The landmark of this site is a loop proline on the target, whose ring lay against both chains of the starting antibody Fv. The target is a DUF3168 domain-containing protein from Azospirillum lipoferum, or possibly one domain of it.

Target sequence: MEHVRKRIRNAVVAMVTGLPSTADRVHTSRMTIVQPDELPCLIVYSAHEQNSPGSLDGLQSRTLQLIVDAYARARLDLEDELDGICAEVESVVVLSSPISGLVKWIRLSETSIQLGGEGDSAMGMARMRFTVNYYTEEGFPEAAV

Starting Fv: VH: QVQLQESGPGLVAPSQSLSITCTVSGFSLDDDLINWVRQPPGKGLEWLGMILDDLAEIYNSALKSRLSISKDNSKSQVFLKMNSLHTDDTARYYCARGSGFSFRYWGQGTTVTVSS VL: DIVLTQSPASLSASVGETVTITCRASGNIGKSLAWYQQKQGKSPQLLVYYTDSLKDGVPSRFSGSGSGTQYSLKINSLQPDDFGSYYCQHTRMPSTFGGGTKLEIK

Backbone model:
């Protein structure tokens, strides 16, 4: 039985795989992917988690920052391409999604966009920060409540 | 190569339970969505539900009380169970692999007839 | 739950004609709409997803459009292989399918 945080990450990967712009170019590794023919792509990872007591009976409330980075390279309209990818990702991460049994709620809390390069070599990244709340029993990180 | 194959009982009596197995290959169930869809003879498609995780299941609202979906990742199998069968549950039953916007891969389906 | 109303329920057309099938949603589904083709006795096959994205290998004579609650599938220059049934589907959970359109040769 795997950590609930990993199950949440796997669920998000499943939800964002096959989107029109990024197809199956969805990864969980941050560092080693950069071939020109592998863009646009998504990278899904956990950044930070705050844990606090959820009740007197030994529950933990966990607030996870789950990140979806979109990388794109475009000759023209790079920001429009990134906005399109963001719209696809945000649209699939909705209420009544597959993860509703794993989490109490998930919401997009921040998007940051970085653009660089000039002309045909322009590169960009949109970082979508999802804040996720879920509960576990203390000592049982594989058991979502 | 992605493949899905349904297997089921063929003929079932009313009021009994239906169990159908979807066996998959060419992908991992750990991070994929499996949907169930049925089609009564001569009628349209009806979505039944989906599963990603034991706690990540969504069901057709009208059938929710009679349905359960489960899986065994080690056997690459997804299971559909439907209780309290009626003759109206006669249909071809499909499993399909999809993402948030489409069901891209479908099994061939298995026909279940509910009759005395 | 969101209901998809697909029209027409049946349609007769000749090879070479252009046809349009419509799908209306009872609530806003954004671009979360797909179209499937089903031949008699076969499994459904994806044609279009995310309203207007063609699945790889689908001929460009198929096109999808729409937004919000109104969607269309257009088939230009009908071929003999295009006759069959067509279904729209929204992919907001819980998912539903339209009632279908049977496209028959005239």
């Amino acid at each position: 039985m795997e950590h609930v945080r990993k199950r949440i990450r796997n669920a998000v990967v499943a939800m964002v795989t096959g989107l029109p712009s990024t197809a199956d170019r969805v990864h969980t590794s941050r560092m080693t992917i950069v071939q020109p023919d592998e863009l646009p792509c998504l990278i899904v990872y956990s950044a930070h988690e705050q844990n606090s007591p959820g009740s007197l009976d030994g529950l933990q409330s966990r607030t996870l920052q789950l990140i979806v980075d979109a990388y794109a390279r475009a000759r023209l309209d790079l920001e429009d391409e990134l906005d399109g990818i963001c719209a696809e990702v945000e649209s699939v991460v909705v209420l009544s999604s597959p993860i509703s049994g794993l989490v109490k709620w998930i919401r997009l809390s921040e998007t940051s966009i970085q653009l660089g390069g000039e002309g045909d070599s322009a590169m960009g990244m949109a970082r979508m920060r999802f804040t996720v709340n879920y509960y576990t029993e203390e000592g049982f990180p594989e058991a979502a409540v | 190569q992605v493949q899905l194959q349904e297997s089921g009982p063929g003929l079932v009596a009313p009021s009994q339970s239906l169990s159908i197995t979807c066996t998959v290959s060419g992908f991992s169930l750990d991070d994929d969505l499996i949907n169930w869809v049925r089609q009564p003879p001569g009628k349209g498609l009806e979505w039944l539900g989906m599963i990603l995780d034991d706690l990540a299941e969504i069901y057709n609202s009208a059938l929710k009380s009679r349905l359960s979906i489960s899986k065994d990742n080690s056997k690459s199998q997804v299971f559909l169970k439907m209780n309290s069968l009626h003759t109206d549950d006669t249909a071809r039953y499909y499993c399909a692999r999809g993402s948030g916007f489409s069901f891209r891969y479908w099994g061939q389906g298995t026909t279940v007839t509910v009759s005395s | 739950d969101i209901v998809l109303t697909q029209s027409p329920a049946s349609l007769s057309a000749s090879v070479g004609e252009t046809v349009t099938i419509t799908c209306r949603a009872s609530g806003n589904i954004g671009k979360s709409l797909a179209w499937y083709q089903q031949k008699q006795g076969k499994s459904p096959q994806l044609l279009v997803y995310y309203t207007d994205s063609l699945k790889d290998g689908v001929p460009s004579r198929f096109s999808g459009s729409g937004s919000g609650t109104q969607y269309s599938l257009k088939i230009n220059s009908l071929q003999p292989d295009d006759f069959g049934s067509y279904y729209c589907q929204h992919t907001r959970m819980p998912s539903t399918f339209g009632g279908g359109t049977k496209l028959e040769i005239k």

HC and LC mark the binder's heavy and light chains, and numbering is sequential along each chain. All structures and binding effects here came from computation rather than measurement.

That proline, target Pro20, met HC CDR-H3 and the region around LC CDR-L2. HC CDR-H1 lay against the target helix bearing Asn10 and Ala14, while HC CDR-H2 reached from target Arg7 to the loop around target Pro98. Each trial was compared with the parent, the best design up to that point.

## Trial 1

HC Phe101Trp + LC Ser53Phe enlarged two neighbors of target Pro20. HC Phe101, in CDR-H3, also packed against target Leu19, Glu88, Ser91 and Val92. The pair was computed to be highly unfavorable. No reliable pose emerged, so crowding around the proline was only a guess.

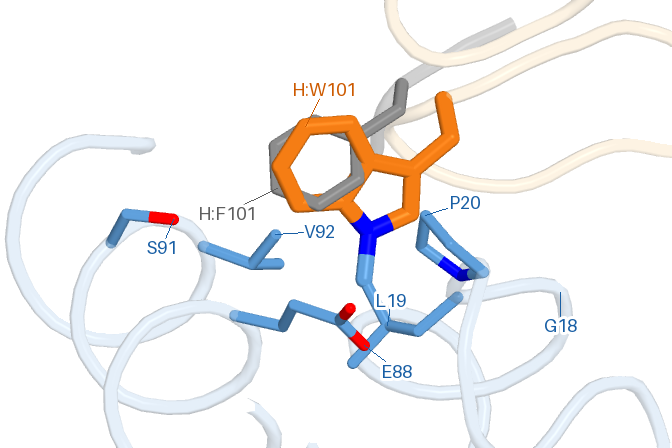
HC Phe101Trp is shown with the old side chain in gray, the new one in orange, and target residues including Leu19, Pro20, Glu88 and Val92 in blue. Only one of the repeated predictions is pictured each time, with dashes for its possible hydrogen bonds; only those that persist from model to model count as bonds in the text.

## Trial 2

In HC Asp30Thr + LC Tyr49Phe, the CDR-H1 aspartate had grazed target Asn10, and the framework tyrosine had rested on target Pro20. Computed binding went down sharply. The complex could not be modelled with confidence, leaving it unclear whether the lost charge or the lost hydroxyl mattered.

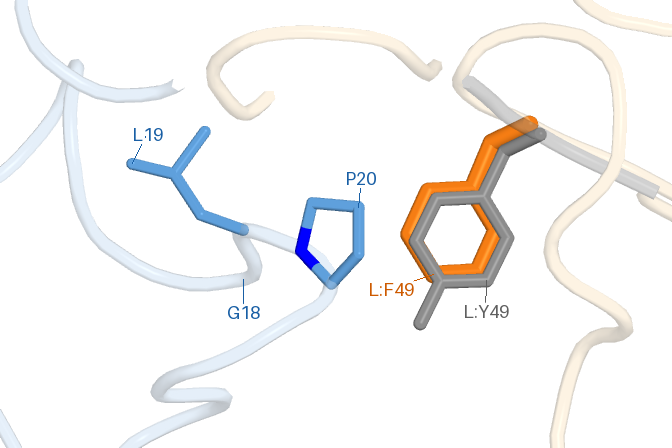
LC Tyr49Phe is shown beside target Gly18, Leu19 and Pro20.

## Trial 3

Next came HC Leu55Ile + LC Tyr50Phe. HC Leu55, in CDR-H2, packed on target Gly101 and shared a backbone hydrogen bond with it, while LC Tyr50, in CDR-L2, touched target Pro20 and Glu88. The variant was far inferior by the score. Both swaps were conservative, and without a dependable pose the contacts offered no explanation.

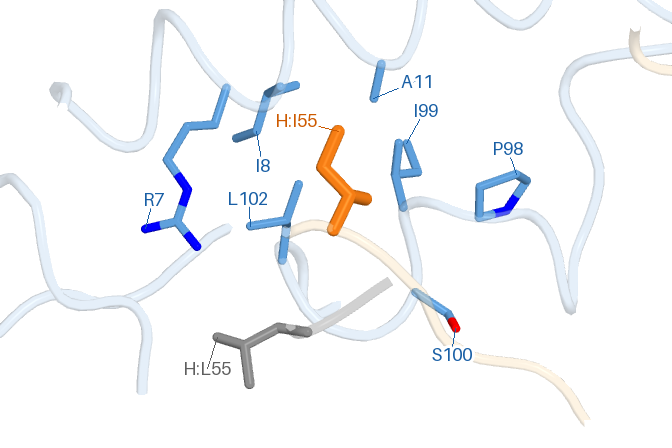
HC Leu55Ile is laid onto the parent's pose near target Arg7, Ala11, Pro98 and Leu102.

## Trial 4

HC Arg104Ala + LC Met93Tyr changed both CDR3 loops. The arginine only brushed target Gly18, and the methionine had no consistent target contact. This design was expected to be a much weaker binder. Its placement was uncertain, though peripheral residues like these may help to shape the loops.

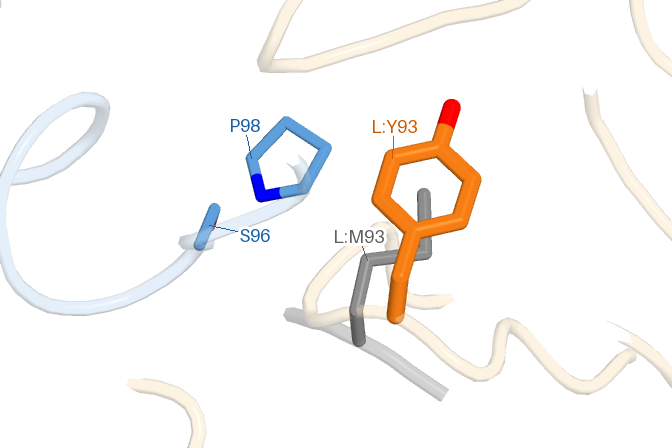
LC Met93Tyr is shown near target Ser96 and Pro98.

## Trial 5

HC Leu55His + LC Met93Asn put polar groups in place of the leucine on target Gly101 and the largely unengaged methionine. The modelled interaction got much weaker. HC His55 kept the backbone bond and added a hydrogen bond to target Arg7, but no longer packed on Gly101. LC Asn93 skimmed target Ser96 and Pro98. Perhaps the new bond did not repay the cost of removing water from polar groups.

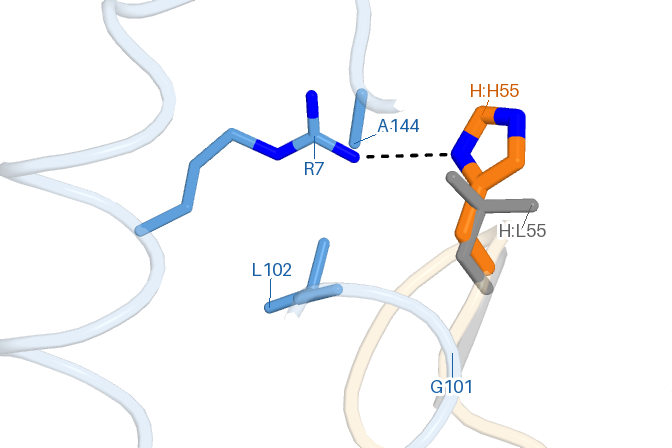
HC Leu55His is shown with target Arg7, Gly101 and Leu102.

## Trial 6

HC Asp31Thr + HC Leu33Met altered CDR-H1, where the aspartate lay on target Asn10 and the leucine on target Ala14. Computed binding went up, and this variant became the parent.

HC Thr31 kept Asn10 and also reached target Val13, while HC Met33 packed on target Met15 instead of Ala14. HC Ile58 lost its contact with target Ser97. Threonine's methyl group and methionine's flexible chain plausibly suited this mostly nonpolar stretch of helix, although their contributions could not be separated.

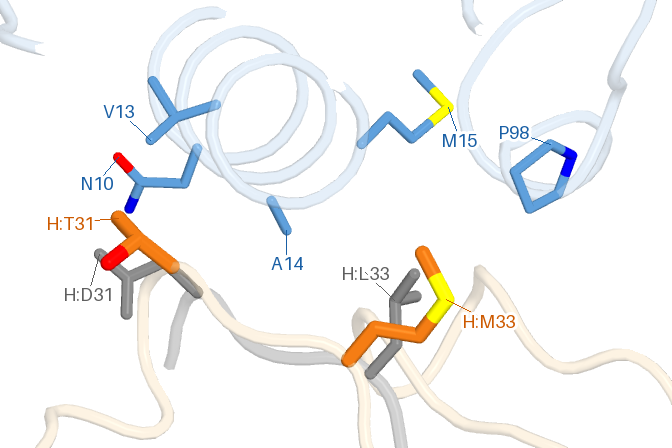
HC Asp31Thr + HC Leu33Met are shown against target Asn10, Val13, Ala14 and Met15.

## Trial 7

With HC Asp30Thr + HC Leu55Ala, the aspartate at the edge of target Asn10 was replaced, as was the leucine that now packed on target Gly101 and Leu102. The combination was computed to be strongly unfavorable. It yielded no trustworthy pose, and neither mutation could be blamed individually.

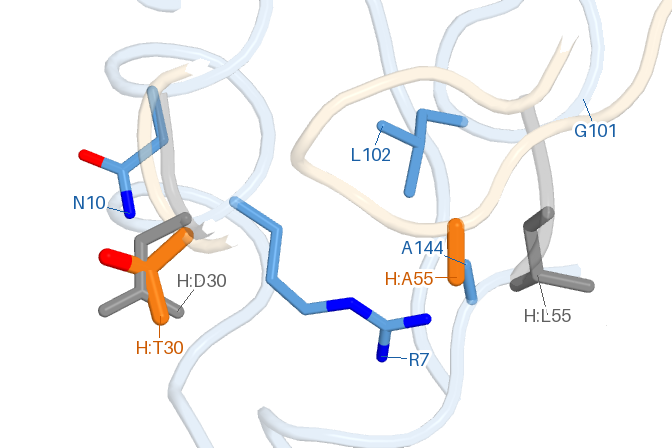
HC Leu55Ala + HC Asp30Thr are laid onto the parent's pose near target Arg7, Asn10, Gly101 and Leu102.

## Trial 8

HC Phe101Tyr + LC Tyr49His exchanged two rings on target Pro20, the first also lying against target Leu19, Glu88, Ser91 and Val92. Computed binding stayed about level, so the parent was retained.

HC Tyr101 kept that packing except at Ser91 and hydrogen-bonded to the backbone of Glu88 and Val92. LC His49 stayed on the proline, and HC Arg97 gained a salt bridge with target Asp24. Similar rings seemed acceptable here, with no net benefit from the extra polar contacts.

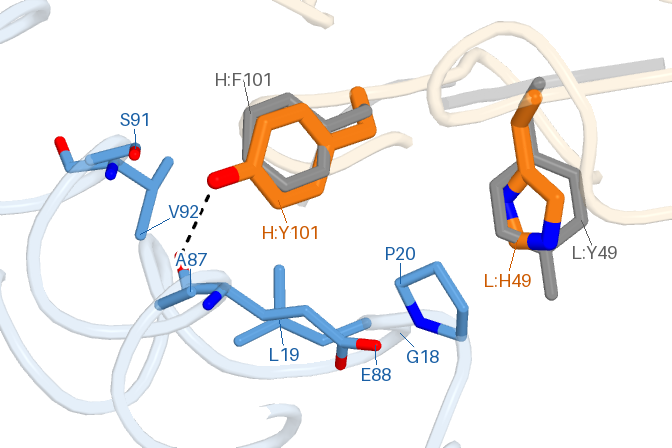
HC Phe101Tyr + LC Tyr49His are shown around target Leu19, Pro20, Glu88, Ser91 and Val92.

## Trial 9

The mutations were HC Gly100Trp + LC Tyr50Asn. The CDR-H3 glycine made a backbone hydrogen bond with target Met15, and the tyrosine covered target Pro20 and Glu88. By the score, the result was markedly inferior. No convincing pose was found. Tryptophan may have obstructed the close backbone approach, or asparagine may have covered the proline poorly.

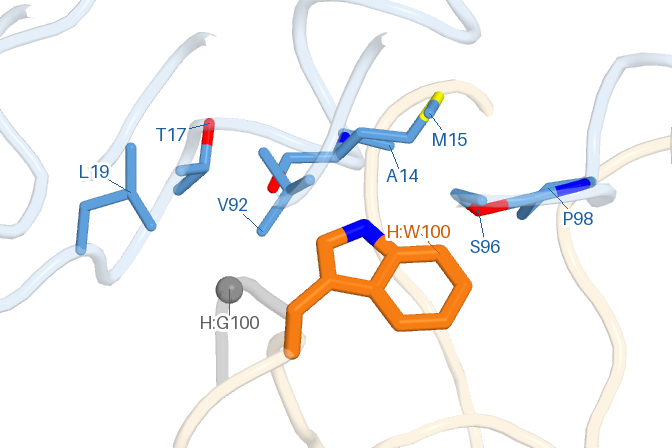
HC Gly100Trp is shown among target Met15, Thr17, Leu19 and Val92.

## Trial 10

HC Ser99Tyr + LC Tyr49Ile replaced a CDR-H3 serine hydrogen-bonded to the backbone of target Thr17 and a ring on target Pro20. The modelled interaction was essentially unchanged, and the parent stayed.

HC Tyr99 traded the hydrogen bond for packing on target Gly18, and LC Ile49 still touched Pro20. HC Phe101 gained target Met15 and Pro98 but left Leu19, while HC Met50 and HC Leu52 lost Pro98. Gains and losses apparently balanced.

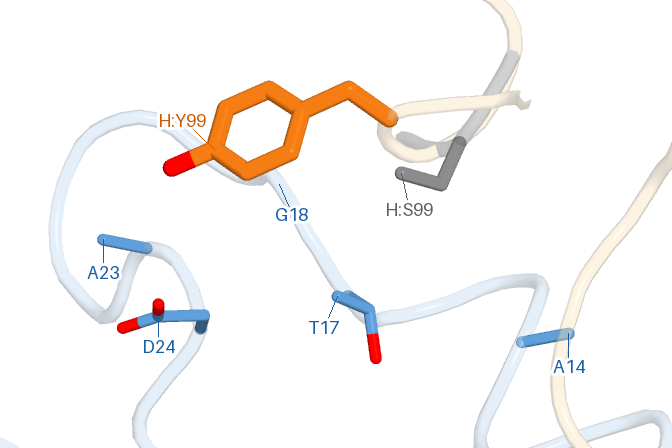
HC Ser99Tyr is shown near target Thr17, Gly18 and Asp24.

## Trial 11

HC Leu55Ala + HC Ile58Leu changed the CDR-H2 residues lying on target Gly101 and Leu102 and on target Pro98, respectively. A far weaker binder was expected from this pair. Its pose was too uncertain to show why, though disturbing both ends of that target segment may have loosened the fit.

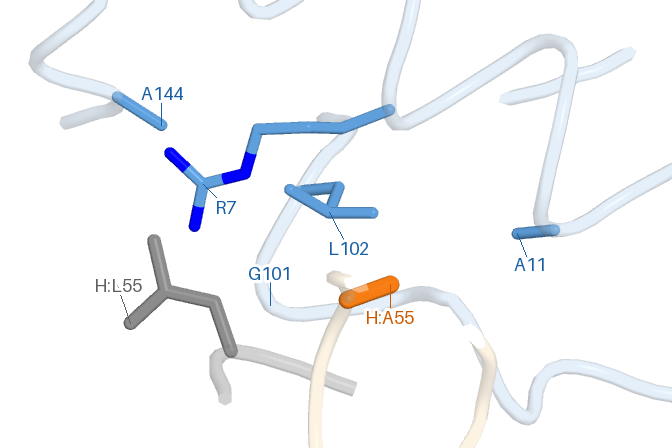
HC Leu55Ala is laid onto the parent's pose beside target Arg7, Gly101 and Leu102.

## Trial 12

HC Asp32Phe + HC Gly100His introduced rings at a CDR-H1 aspartate that hardly reached target Ala14 and at the glycine bonded to target Met15. Computed binding went down.

HC Phe32 packed on target Thr17 and HC His100 on target Met15 and Val92, and HC Arg97 paired with target Asp24. However, the backbone bond to Met15 vanished, as did the bond from HC Ser99 to Thr17. HC Phe101 also lost target Glu88, and LC Ser53 lost target Pro20. The added bulk probably displaced CDR-H3.

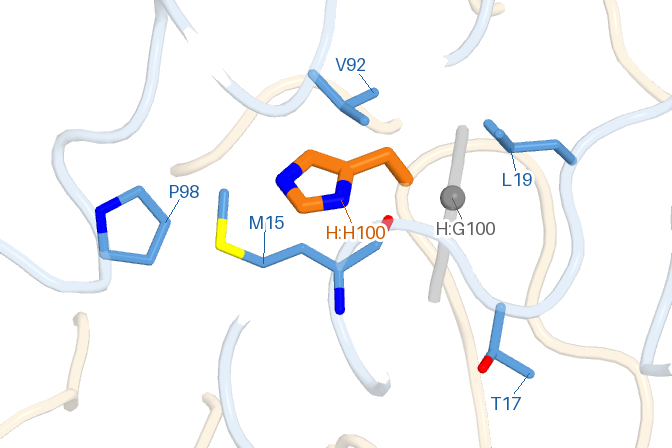
HC Gly100His is shown with target Met15, Thr17, Leu19 and Val92.

## Trial 13

HC Asp54Pro + HC Leu55Ala changed adjacent CDR-H2 residues. The aspartate had no lasting target contact, whereas the leucine packed on target Gly101 and Leu102 and made the backbone bond to Gly101. The modelled interaction got stronger, and both mutations were carried into the new parent.

HC Pro54 made no steady contact either, and HC Ala55 kept only Leu102. LC Met93 now packed on target Pro98. Since the same alanine had appeared in two poorly ranked pairs, its context evidently mattered. Proline may have stiffened the loop in a shape that suited it, but neither mutation was tested alone.

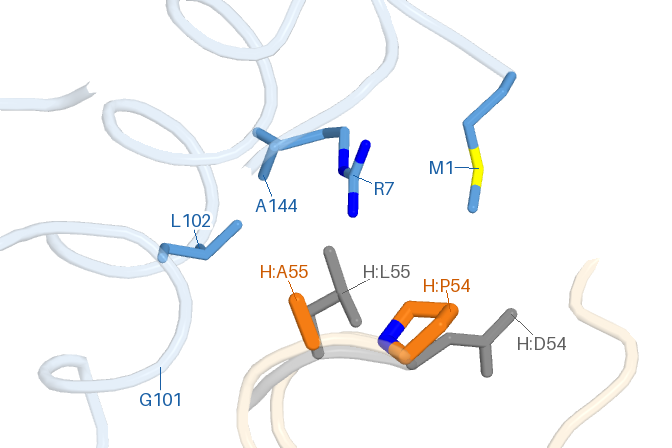
HC Leu55Ala + HC Asp54Pro are shown near target Arg7, Gly101 and Leu102.

## Trial 14

In HC Ala56Ile + HC Gly100Ala, the CDR-H2 alanine had lightly touched target Pro98 and Leu102, and the glycine had made backbone bonds with both target Met15 and Thr17. The change was computed to be unfavorable.

HC Ile56 packed on target Pro98, Ile99 and Leu102, and HC Ala100 on target Val92. Both backbone bonds were gone, however. HC Met50 and HC Leu52 lost Pro98, and the leucine shifted from Met15 to target Ala14. The new packing seemed to come at the expense of existing contacts.

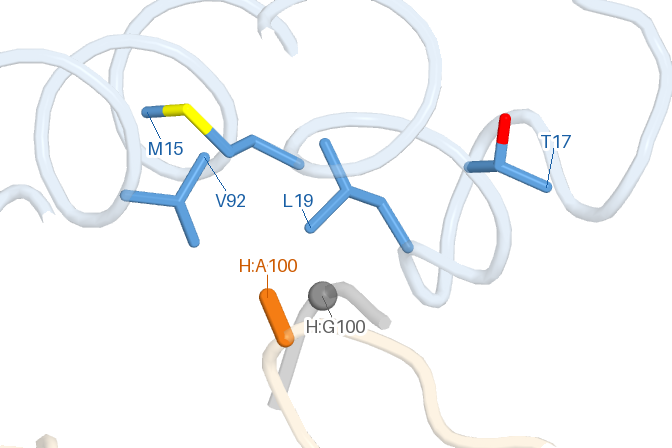
HC Gly100Ala is shown beside target Met15, Thr17, Leu19 and Val92.

## Trial 15

HC Ala56Ile + HC Ile58Leu involved the alanine bordering target Pro98 and Leu102 and the isoleucine now resting on target Ser97 and Pro98. The variant was inferior to the parent by the score.

HC Ile56 again reached target Pro98, Ile99 and Leu102, while HC Leu58 kept only Pro98. HC Leu52 once more moved to target Ala14, losing Met15 and Pro98, and LC Met93 also lost Pro98. The repeated shift suggested that isoleucine at HC position 56 crowded its neighbors.

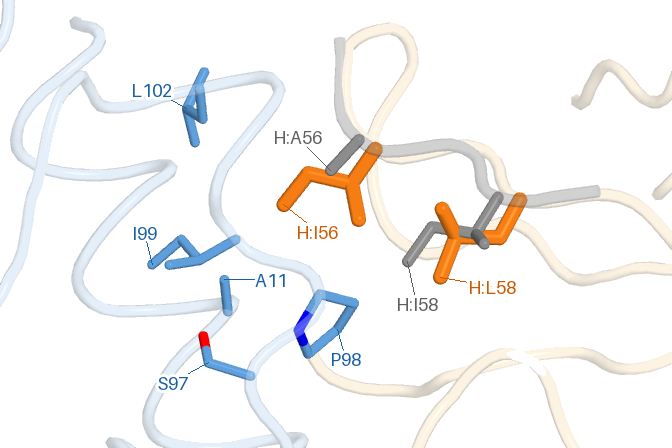
HC Ala56Ile + HC Ile58Leu are shown against target Ser97, Pro98, Ile99 and Leu102.

## Trial 16

HC Asp30Thr + HC Gly100Ala replaced an aspartate now near the like-charged target Glu2 and the glycine bonded to target Met15 and Thr17. The design was expected to be a weaker binder.

HC Thr30 just grazed target Asn10. HC Ala100 again touched target Val92 without the backbone bonds, HC Leu52 lost Met15, and HC Phe101 lost target Glu88 and Ser91. Even a methyl group may have unseated CDR-H3, outweighing any relief of charge repulsion.

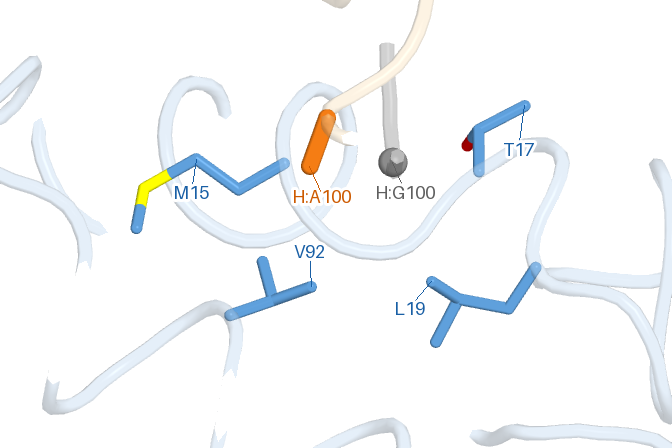
HC Gly100Ala is shown among target Met15, Thr17, Leu19 and Val92.

## What this target wants

The best design came from trial 13 and carried HC Asp31Thr + HC Leu33Met + HC Asp54Pro + HC Leu55Ala. It was far superior to the start by the score, with a confidently predicted interface.

Final Fv: VH: QVQLQESGPGLVAPSQSLSITCTVSGFSLDTDMINWVRQPPGKGLEWLGMILDPAAEIYNSALKSRLSISKDNSKSQVFLKMNSLHTDDTARYYCARGSGFSFRYWGQGTTVTVSS VL: DIVLTQSPASLSASVGETVTITCRASGNIGKSLAWYQQKQGKSPQLLVYYTDSLKDGVPSRFSGSGSGTQYSLKINSLQPDDFGSYYCQHTRMPSTFGGGTKLEIK

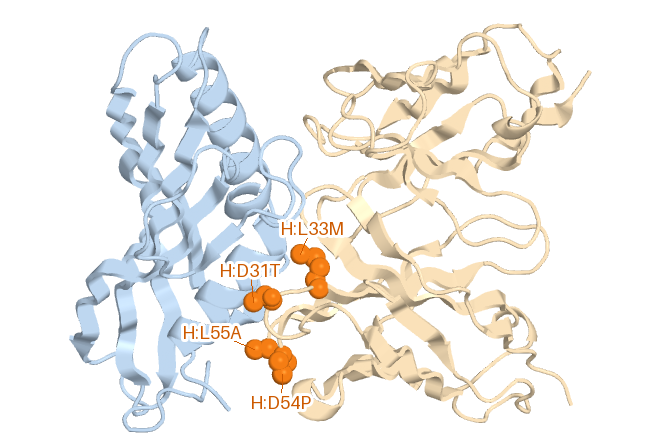
The final complex is shown with the target in pale blue, the binder in pale orange, and side chains that differ from the start as orange spheres.

The predictions favored glycine at HC 100, bonded to the backbone of target Met15 and Thr17, followed by phenylalanine or tyrosine at HC 101 between target Pro20 and Val92. LC Tyr49, Tyr50 and Ser53 completed the packing on Pro20. Histidine and isoleucine were tolerated at LC 49 in the pairs tried, whereas both designs replacing LC Tyr50 fared badly.

Along the target helix, the models preferred HC Thr31 with HC Met33, covering Asn10, Val13 and Met15. In CDR-H2, they favored HC Pro54 with HC Ala55 and a small residue at HC 56. HC Met50, Leu52 and Ile58 lay on target Pro98, and the acidic HC Asp53, never varied, paired with target Arg7.

The predictions argued against a side chain at HC 100, extra bulk at HC 56, and HC Leu55Ala without the neighboring proline. Every design with HC Asp30Thr also ranked below its parent. Because all mutations came in pairs, these preferences remained inferences, but extra contacts repeatedly failed to pay when they disturbed the existing fit.